# Side-chain swaps in a minibinder against an alphaproteobacterial tail terminator

The target was the tail terminator from Alphaproteobacteria.

Target sequence: MSSLAVKTAVRARLTALWDPVNAAIREPNRSFDPQGRPWIDIRFPGAGADRADIGDAENPLWNEVGAFMVDVYIPAGDGPDLADALAEAAAAIFQGREFDGVECRNRLPGQSGERAPEGMQGAWWGVSFGIGYRYQSIGSP

Starting binder sequence: GVYDYENGDKAVSVTILDDGNILKVFARLDKEGMIIYVELTIIDEKGRVRRYKHRLKATVDEVLSLLRNYISSRPLLTILEYNVRRLQQ

Structure prediction before any mutation:
């Protein structure tokens, strides 16, 4: 599971750099009504941690390696172009960037197509992609 | 952002990151839905700013063609078009 530090940094970066005119950001585990507008979320499917050094047994260096997924949704029926544009704009925030110790790497494939996202009314067209990352930390895993 | 003016004009401002640059477009529409002002701001990774301002009376398609003289960002143009058309509804 991705660490709290990574989840916090990734969500904070999206909030800081994403223009909400582009799409509303869905917060996890909260009621959300996009009101027929495009929307975006982030999922953290998993990560592992490995010790990165042996130099300081009291303060070991750990590498967290994982991925997070970015999902973009638009109302269904108007073709794929807006969702693709929003996905590219979102990828630009993360792909190849480093922030708060999170080193984002390559973009990973996701899915596209008509979706019925859990807890959402209406028909949506979704585009997803992943971002691989490494995060180093000192101390307990 | 989205803005409403007292005289019935509306505006939208769209910002994205593209290839390390910040791209921002501001478009103001008159009551008839014609774009009467557009401003493109490009901020590079070193914080250097370029601005291009146009006063006009144009359709969204004409403005998109104009902006292609300065930028090649398909995402910015697509998102701008979507937001302008929603203001025209």

Nothing was measured in a laboratory; all structures and effects were computed predictions.

## Trial 1: L17V and P75F

Together, L17V and P75F were expected to reduce affinity greatly. In the starting design, binder L17 in strand 2 lay against target L17 and I93, while binder P75 in helix 2 met target A85 and E88. The variant could not be placed reliably on the target. Lost hydrophobic reach or crowding by the new ring may have been responsible.

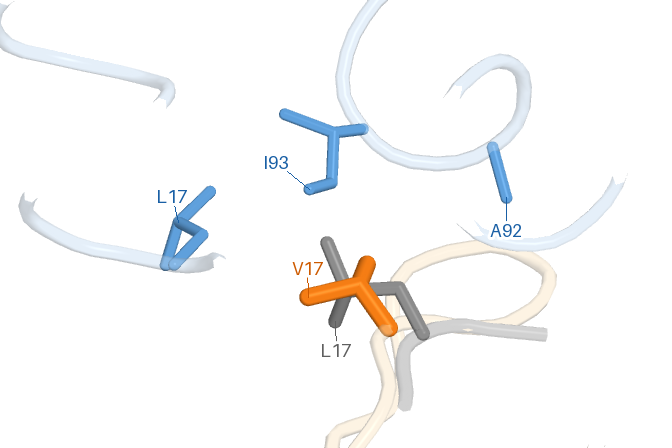
L17V near target L17, A92 and I93, with the old side chain gray, the new one orange and target residues blue. Throughout, dashed lines are the polar contacts of just the one model drawn; the discussion ignores those that don't recur across predictions.

## Trial 2: S13W and T78D

For S13W with T78D, the predicted effect was strongly negative. Binder S13 in strand 2 had grazed target D19 and V21, and T78 in helix 2 had rested on target D81 and A85. No dependable binding geometry emerged. Aspartate could have repelled target D81, although the bulky tryptophan was also a suspect.

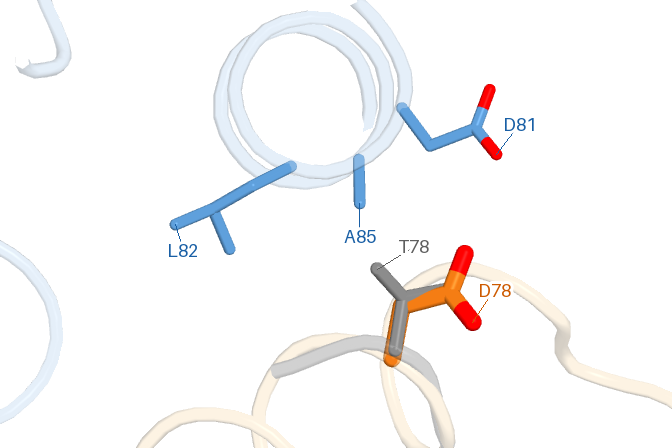
T78D near target D81, L82 and A85.

## Trial 3: I79L and Y82F

The helix 2 swaps I79L and Y82F were expected to reduce affinity sharply. Binder I79 had contacted target N22, A85 and L86, and Y82 had covered target P38 and L82. Moving one branch point and removing one hydroxyl left the binding mode uncertain, suggesting that this patch required more than general hydrophobicity.

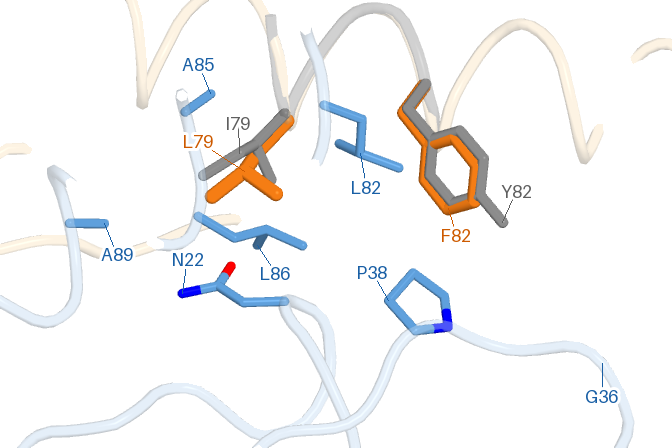
I79L and Y82F overlaid on the earlier pose, with target N22, G36, P38, L82, A85, L86 and A89.

## Trial 4: T78I

The predicted effect of T78I was positive, and the variant became the running best. Threonine had touched target D81 and A85, whereas isoleucine packed against target L82 and A85. A fully nonpolar side chain probably suited these neighbours better. The gain came despite the loss of a salt bridge between binder E45 and target R97.

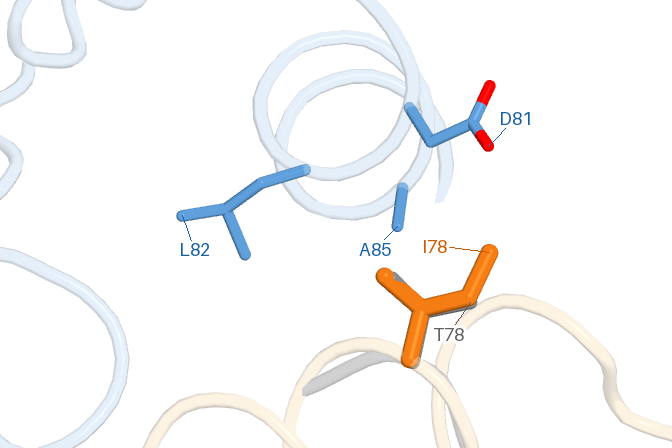
T78I beside target D81, L82 and A85.

## Trial 5: I16R

Relative to the running best, I16R was expected to reduce affinity substantially. Binder I16 in strand 2 had sat against target A89, and with arginine there was no convincing complex. This small nonpolar site presumably could not accommodate a long, charged side chain.

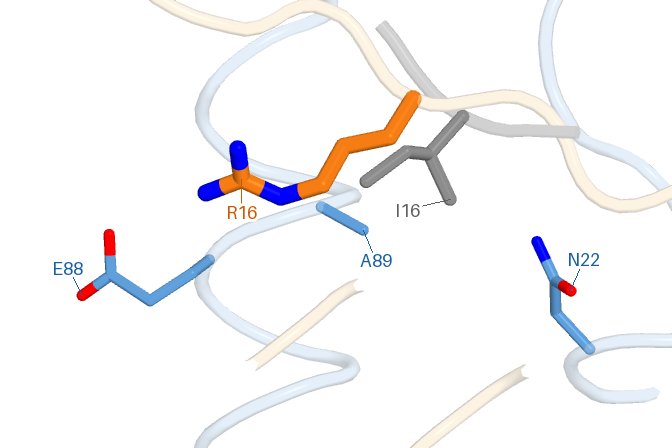
I16R with target N22, E88 and A89.

## Trial 6: V14M and G20D

Combining V14M and G20D had a strongly positive predicted effect, and both were carried forward. Binder G20, in a loop, had hardly reached target R97, but aspartate formed a salt bridge with it. Position 14 in strand 2 only skimmed target D19, V21 and N22, before and after.

Three hydrogen bonds also appeared: a backbone bond from binder D19 to target R97, one from binder N83 to target N22, and one from binder R86 to the backbone of target V21. The interface seemed to have settled more closely, though neither swap could be credited alone.

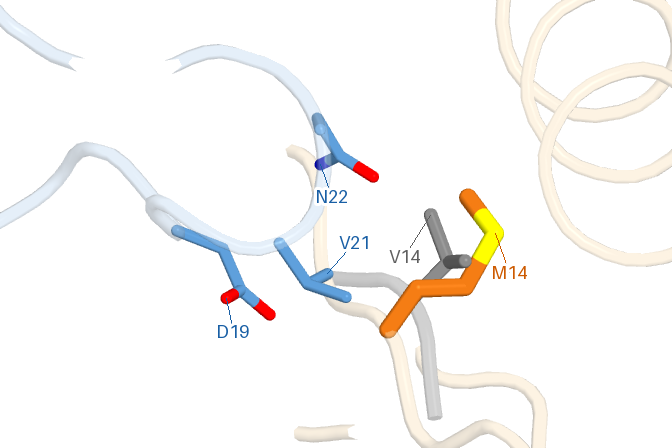
V14M beside target D19, V21 and N22.

## Trial 7: M14I and I79L

M14I paired with I79L was expected to reduce affinity markedly. Position 14 kept its marginal contacts, but leucine at 79 retained only target L86, losing N22 and A85. Binder I16 also left target A89, and the hydrogen bonds from binder N83 and R86 disappeared. Altered branching at either site may have disturbed how the strand and helix sat on the target.

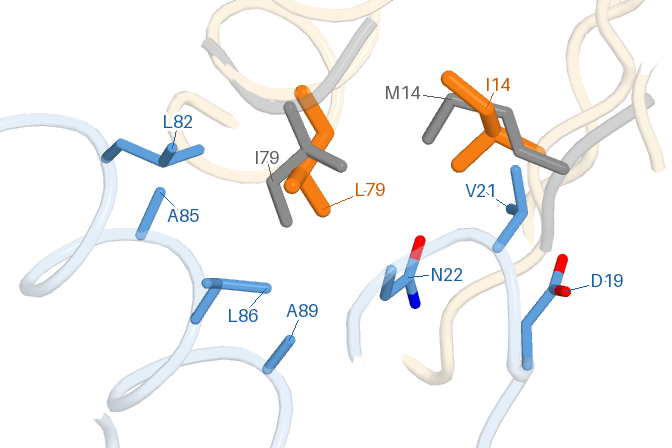
I79L and M14I with target D19, V21, N22, L82, A85, L86 and A89.

## Trial 8: G1S and P75A

G1S and P75A together gave a negative predicted effect. At the start of strand 1, glycine had brushed target V21; serine packed against it and hydrogen-bonded to target D19. Alanine at 75, however, gave up proline's contacts with target A85 and E88. The binder also sat differently, so these changes may have reflected its repositioning rather than local chemistry.

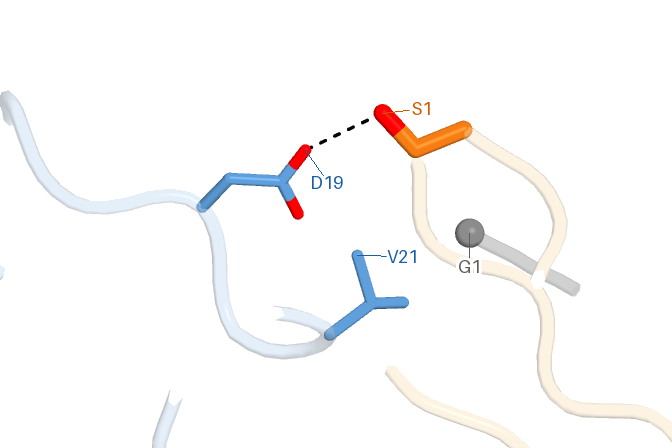
G1S near target D19 and V21.

## Trial 9: V12L and M14I

With V12L and M14I in strand 2, the predicted effect was strongly negative. Both positions remained peripheral, 12 near target V21 and 14 near target D19, V21 and N22. Binder N83 and R86 again lost their hydrogen bonds to target N22 and V21. The same loss in trial 7 hinted at an indirect effect of M14I, but that swap was never isolated.

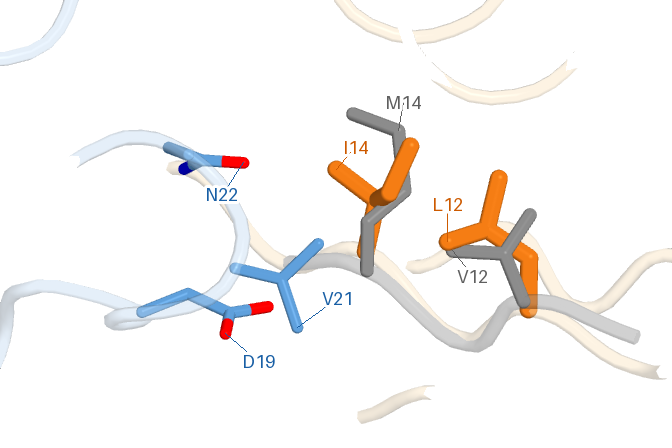
M14I and V12L beside target D19, V21 and N22.

## Trial 10: I79A and Y82F

I79A with Y82F was expected to reduce affinity severely, and the binder's placement became unreliable. Alanine removed much of the side chain that had met target N22, A85 and L86, plausibly leaving a cavity. Loss of the hydroxyl from binder Y82, which had lain on target P38 and L82, may also have mattered.

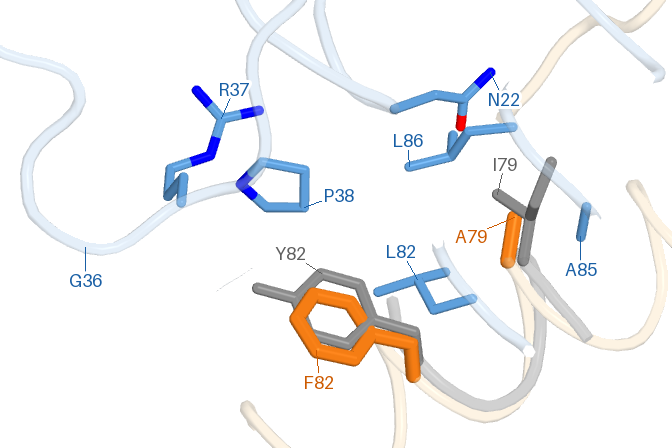
I79A and Y82F overlaid on the earlier pose, with target N22, G36, R37, P38, L82, A85 and L86.

## Trial 11: R86K

A negative predicted effect followed R86K in helix 2. Arginine had hydrogen-bonded to the backbone of target V21 despite lying near the positive charge of target R37. Lysine made no persistent contact. Since charge was conserved, arginine's reach and hydrogen-bonding geometry were probably what counted.

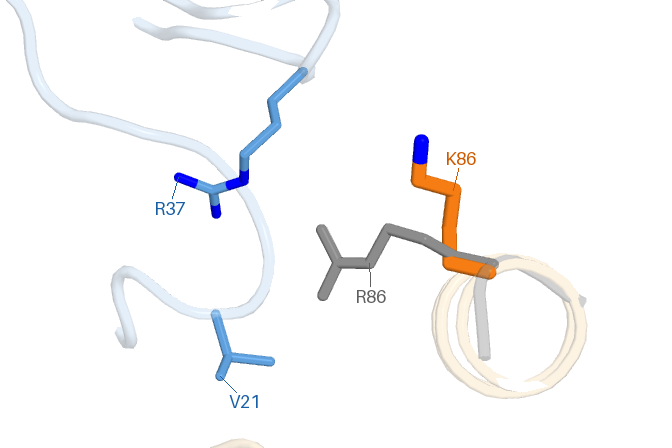
R86K with target V21 and R37.

## Trial 12: T15R and I71T

T15R and I71T were jointly expected to enhance affinity, and both entered the running best. In strand 2, arginine preserved threonine's backbone hydrogen bonds to target D19 and N22 and its packing on D19, while adding hydrogen bonds to the backbone of target A16 and L17. Binder loop position 71 had no lasting target contact in either form. The added bonds offered the likeliest explanation, although the swaps were not tested separately.

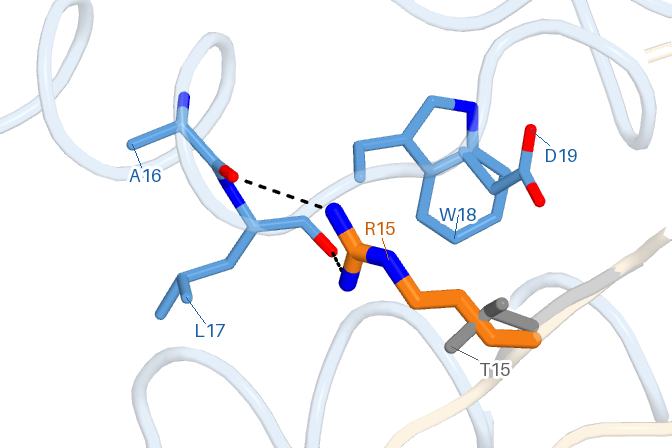
T15R beside target A16, L17, W18 and D19.

## Trial 13: P75Y and I78F

Introducing P75Y and I78F into helix 2 had a large negative predicted effect. Tyrosine still met target A85 and E88, as proline had. Binder I78 had by now been touching target D81, L82 and A85, and phenylalanine lost L82. The rings may have been too bulky here, though the modest contact change did not fully explain the decline.

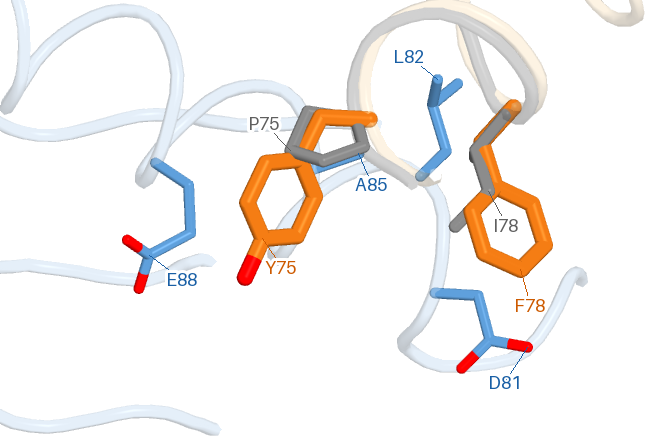
I78F and P75Y with target D81, L82, A85 and E88.

## Trial 14: L17N and P75A

L17N with P75A was expected to leave affinity about the same, and neither was kept. Asparagine maintained the contacts that binder L17 now made with target A92 and I93. Alanine held target A85 but lost E88, and binder R15 lost its bond to the backbone of target A16. Those lost contacts appeared dispensable in this background.

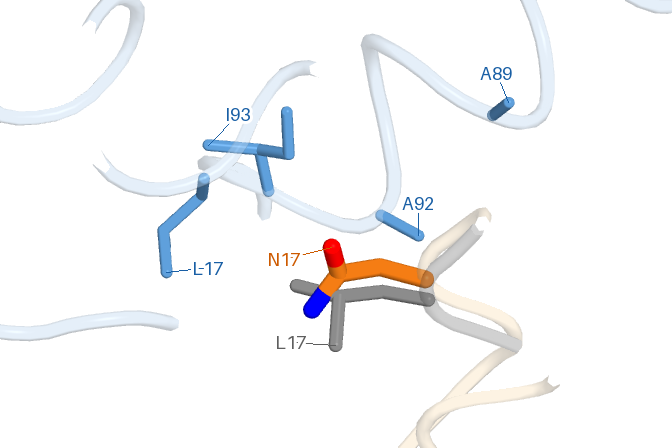
L17N near target L17, A89, A92 and I93.

## Trial 15: M14N and N83Y

The predicted effect of M14N plus N83Y was strongly negative. Asparagine at 14 gained a hydrogen bond to target N22. In helix 2, where binder N83 had bonded to that residue, tyrosine packed against target V21 and N22 and bonded to their backbone. Elsewhere, binder R15, L17 and P75 lost contacts with target A16, I93 and E88, respectively. The local gains may have come at the expense of the overall fit.

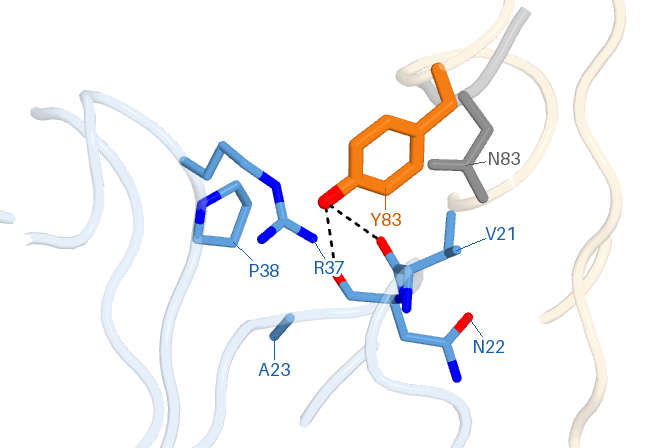
N83Y with target V21, N22, A23, R37 and P38.

## Trial 16: V2I and D20Q

For V2I and D20Q, the predicted effect was roughly neutral, so the running best stood. Position 2 in strand 1 lost a faint contact with target V21. Glutamine at 20 replaced the salt bridge to target R97 with a hydrogen bond, suggesting that an uncharged polar partner could suffice.

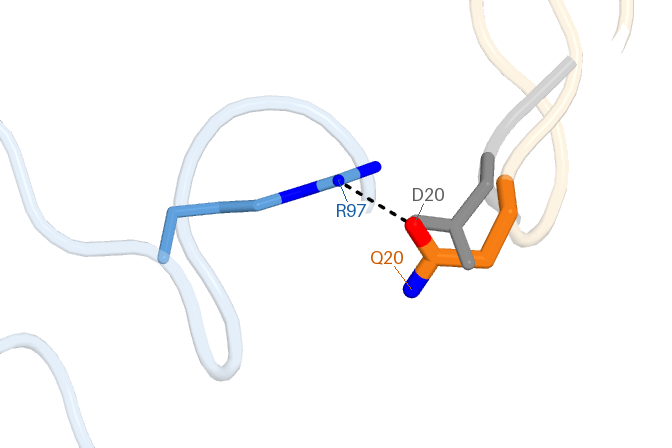
D20Q beside target R97.

## Trial 17: G1S

On its own, G1S was expected to make little difference to affinity and was not retained. Glycine had lightly touched target V21, and serine merely grazed target D19 and V21. The hydrogen bond seen in trial 8 did not recur.

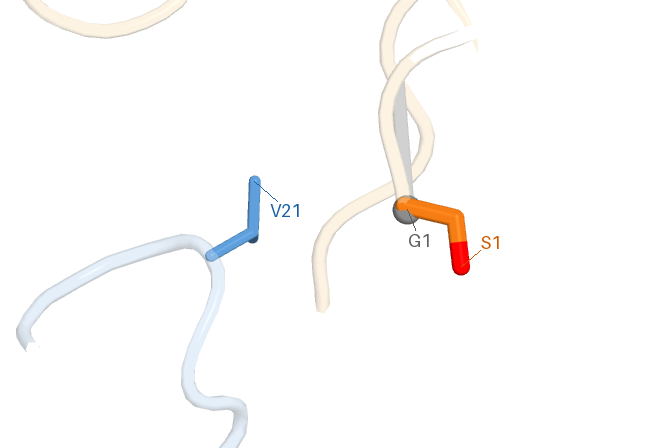
G1S near target V21.

## Trial 18: V12I and R28L

V12I and R28L left predicted affinity essentially unchanged, and the running best was kept. Isoleucine at 12 turned a glancing contact with target V21 into packing, without evident benefit. Binder position 28 in strand 3 made no consistent target contact as either residue.

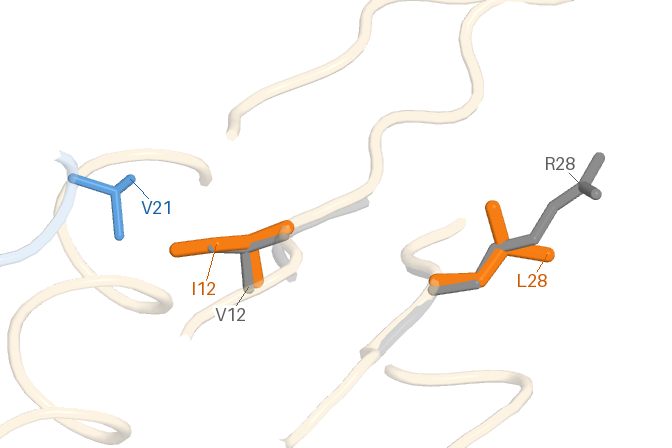
V12I and R28L with target V21.

## The final design and what the predictions favored

The best design overall came from trial 12 and carried V14M, T15R, G20D, I71T and T78I. Together, these swaps were expected to enhance affinity greatly over the start.

Final binder sequence: GVYDYENGDKAVSMRILDDDNILKVFARLDKEGMIIYVELTIIDEKGRVRRYKHRLKATVDEVLSLLRNYTSSRPLLIILEYNVRRLQQ

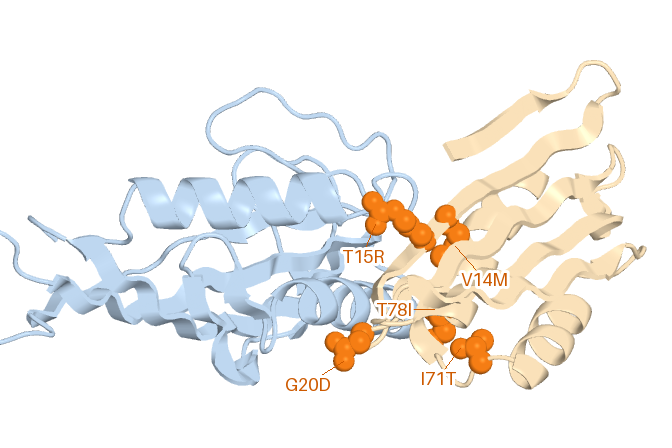
The final complex, with the target pale blue, the binder pale orange and side chains that differ from the start as orange spheres.

The predictions favored an interface carried by binder strand 2, the following loop and helix 2. Along the strand, they favored backbone bonding from position 15 to target D19 and N22, apparently helped by an arginine reaching the target backbone, and a nonpolar residue at 16 against target A89. Binder position 20 seemed best served by a hydrogen-bond acceptor for target R97, whether aspartate or glutamine.

On helix 2, the favored arrangement had isoleucines at 78 and 79 against target L82, A85 and L86, and tyrosine at 82 against target P38 and L82. Binder N83 and R86 supplied polar groups near target N22 and V21, with arginine preferred to lysine at 86, although its hydrogen bond was not evident in the final model.

The predictions argued against arginine at binder position 16. From paired swaps, and therefore less certainly, they also disfavored aromatic rings at 75, 78 or 83, aspartate at 78, leucine or alanine at 79, phenylalanine at 82, and isoleucine or asparagine in place of M14. Added local contacts did not raise predicted affinity when the wider fit was disturbed.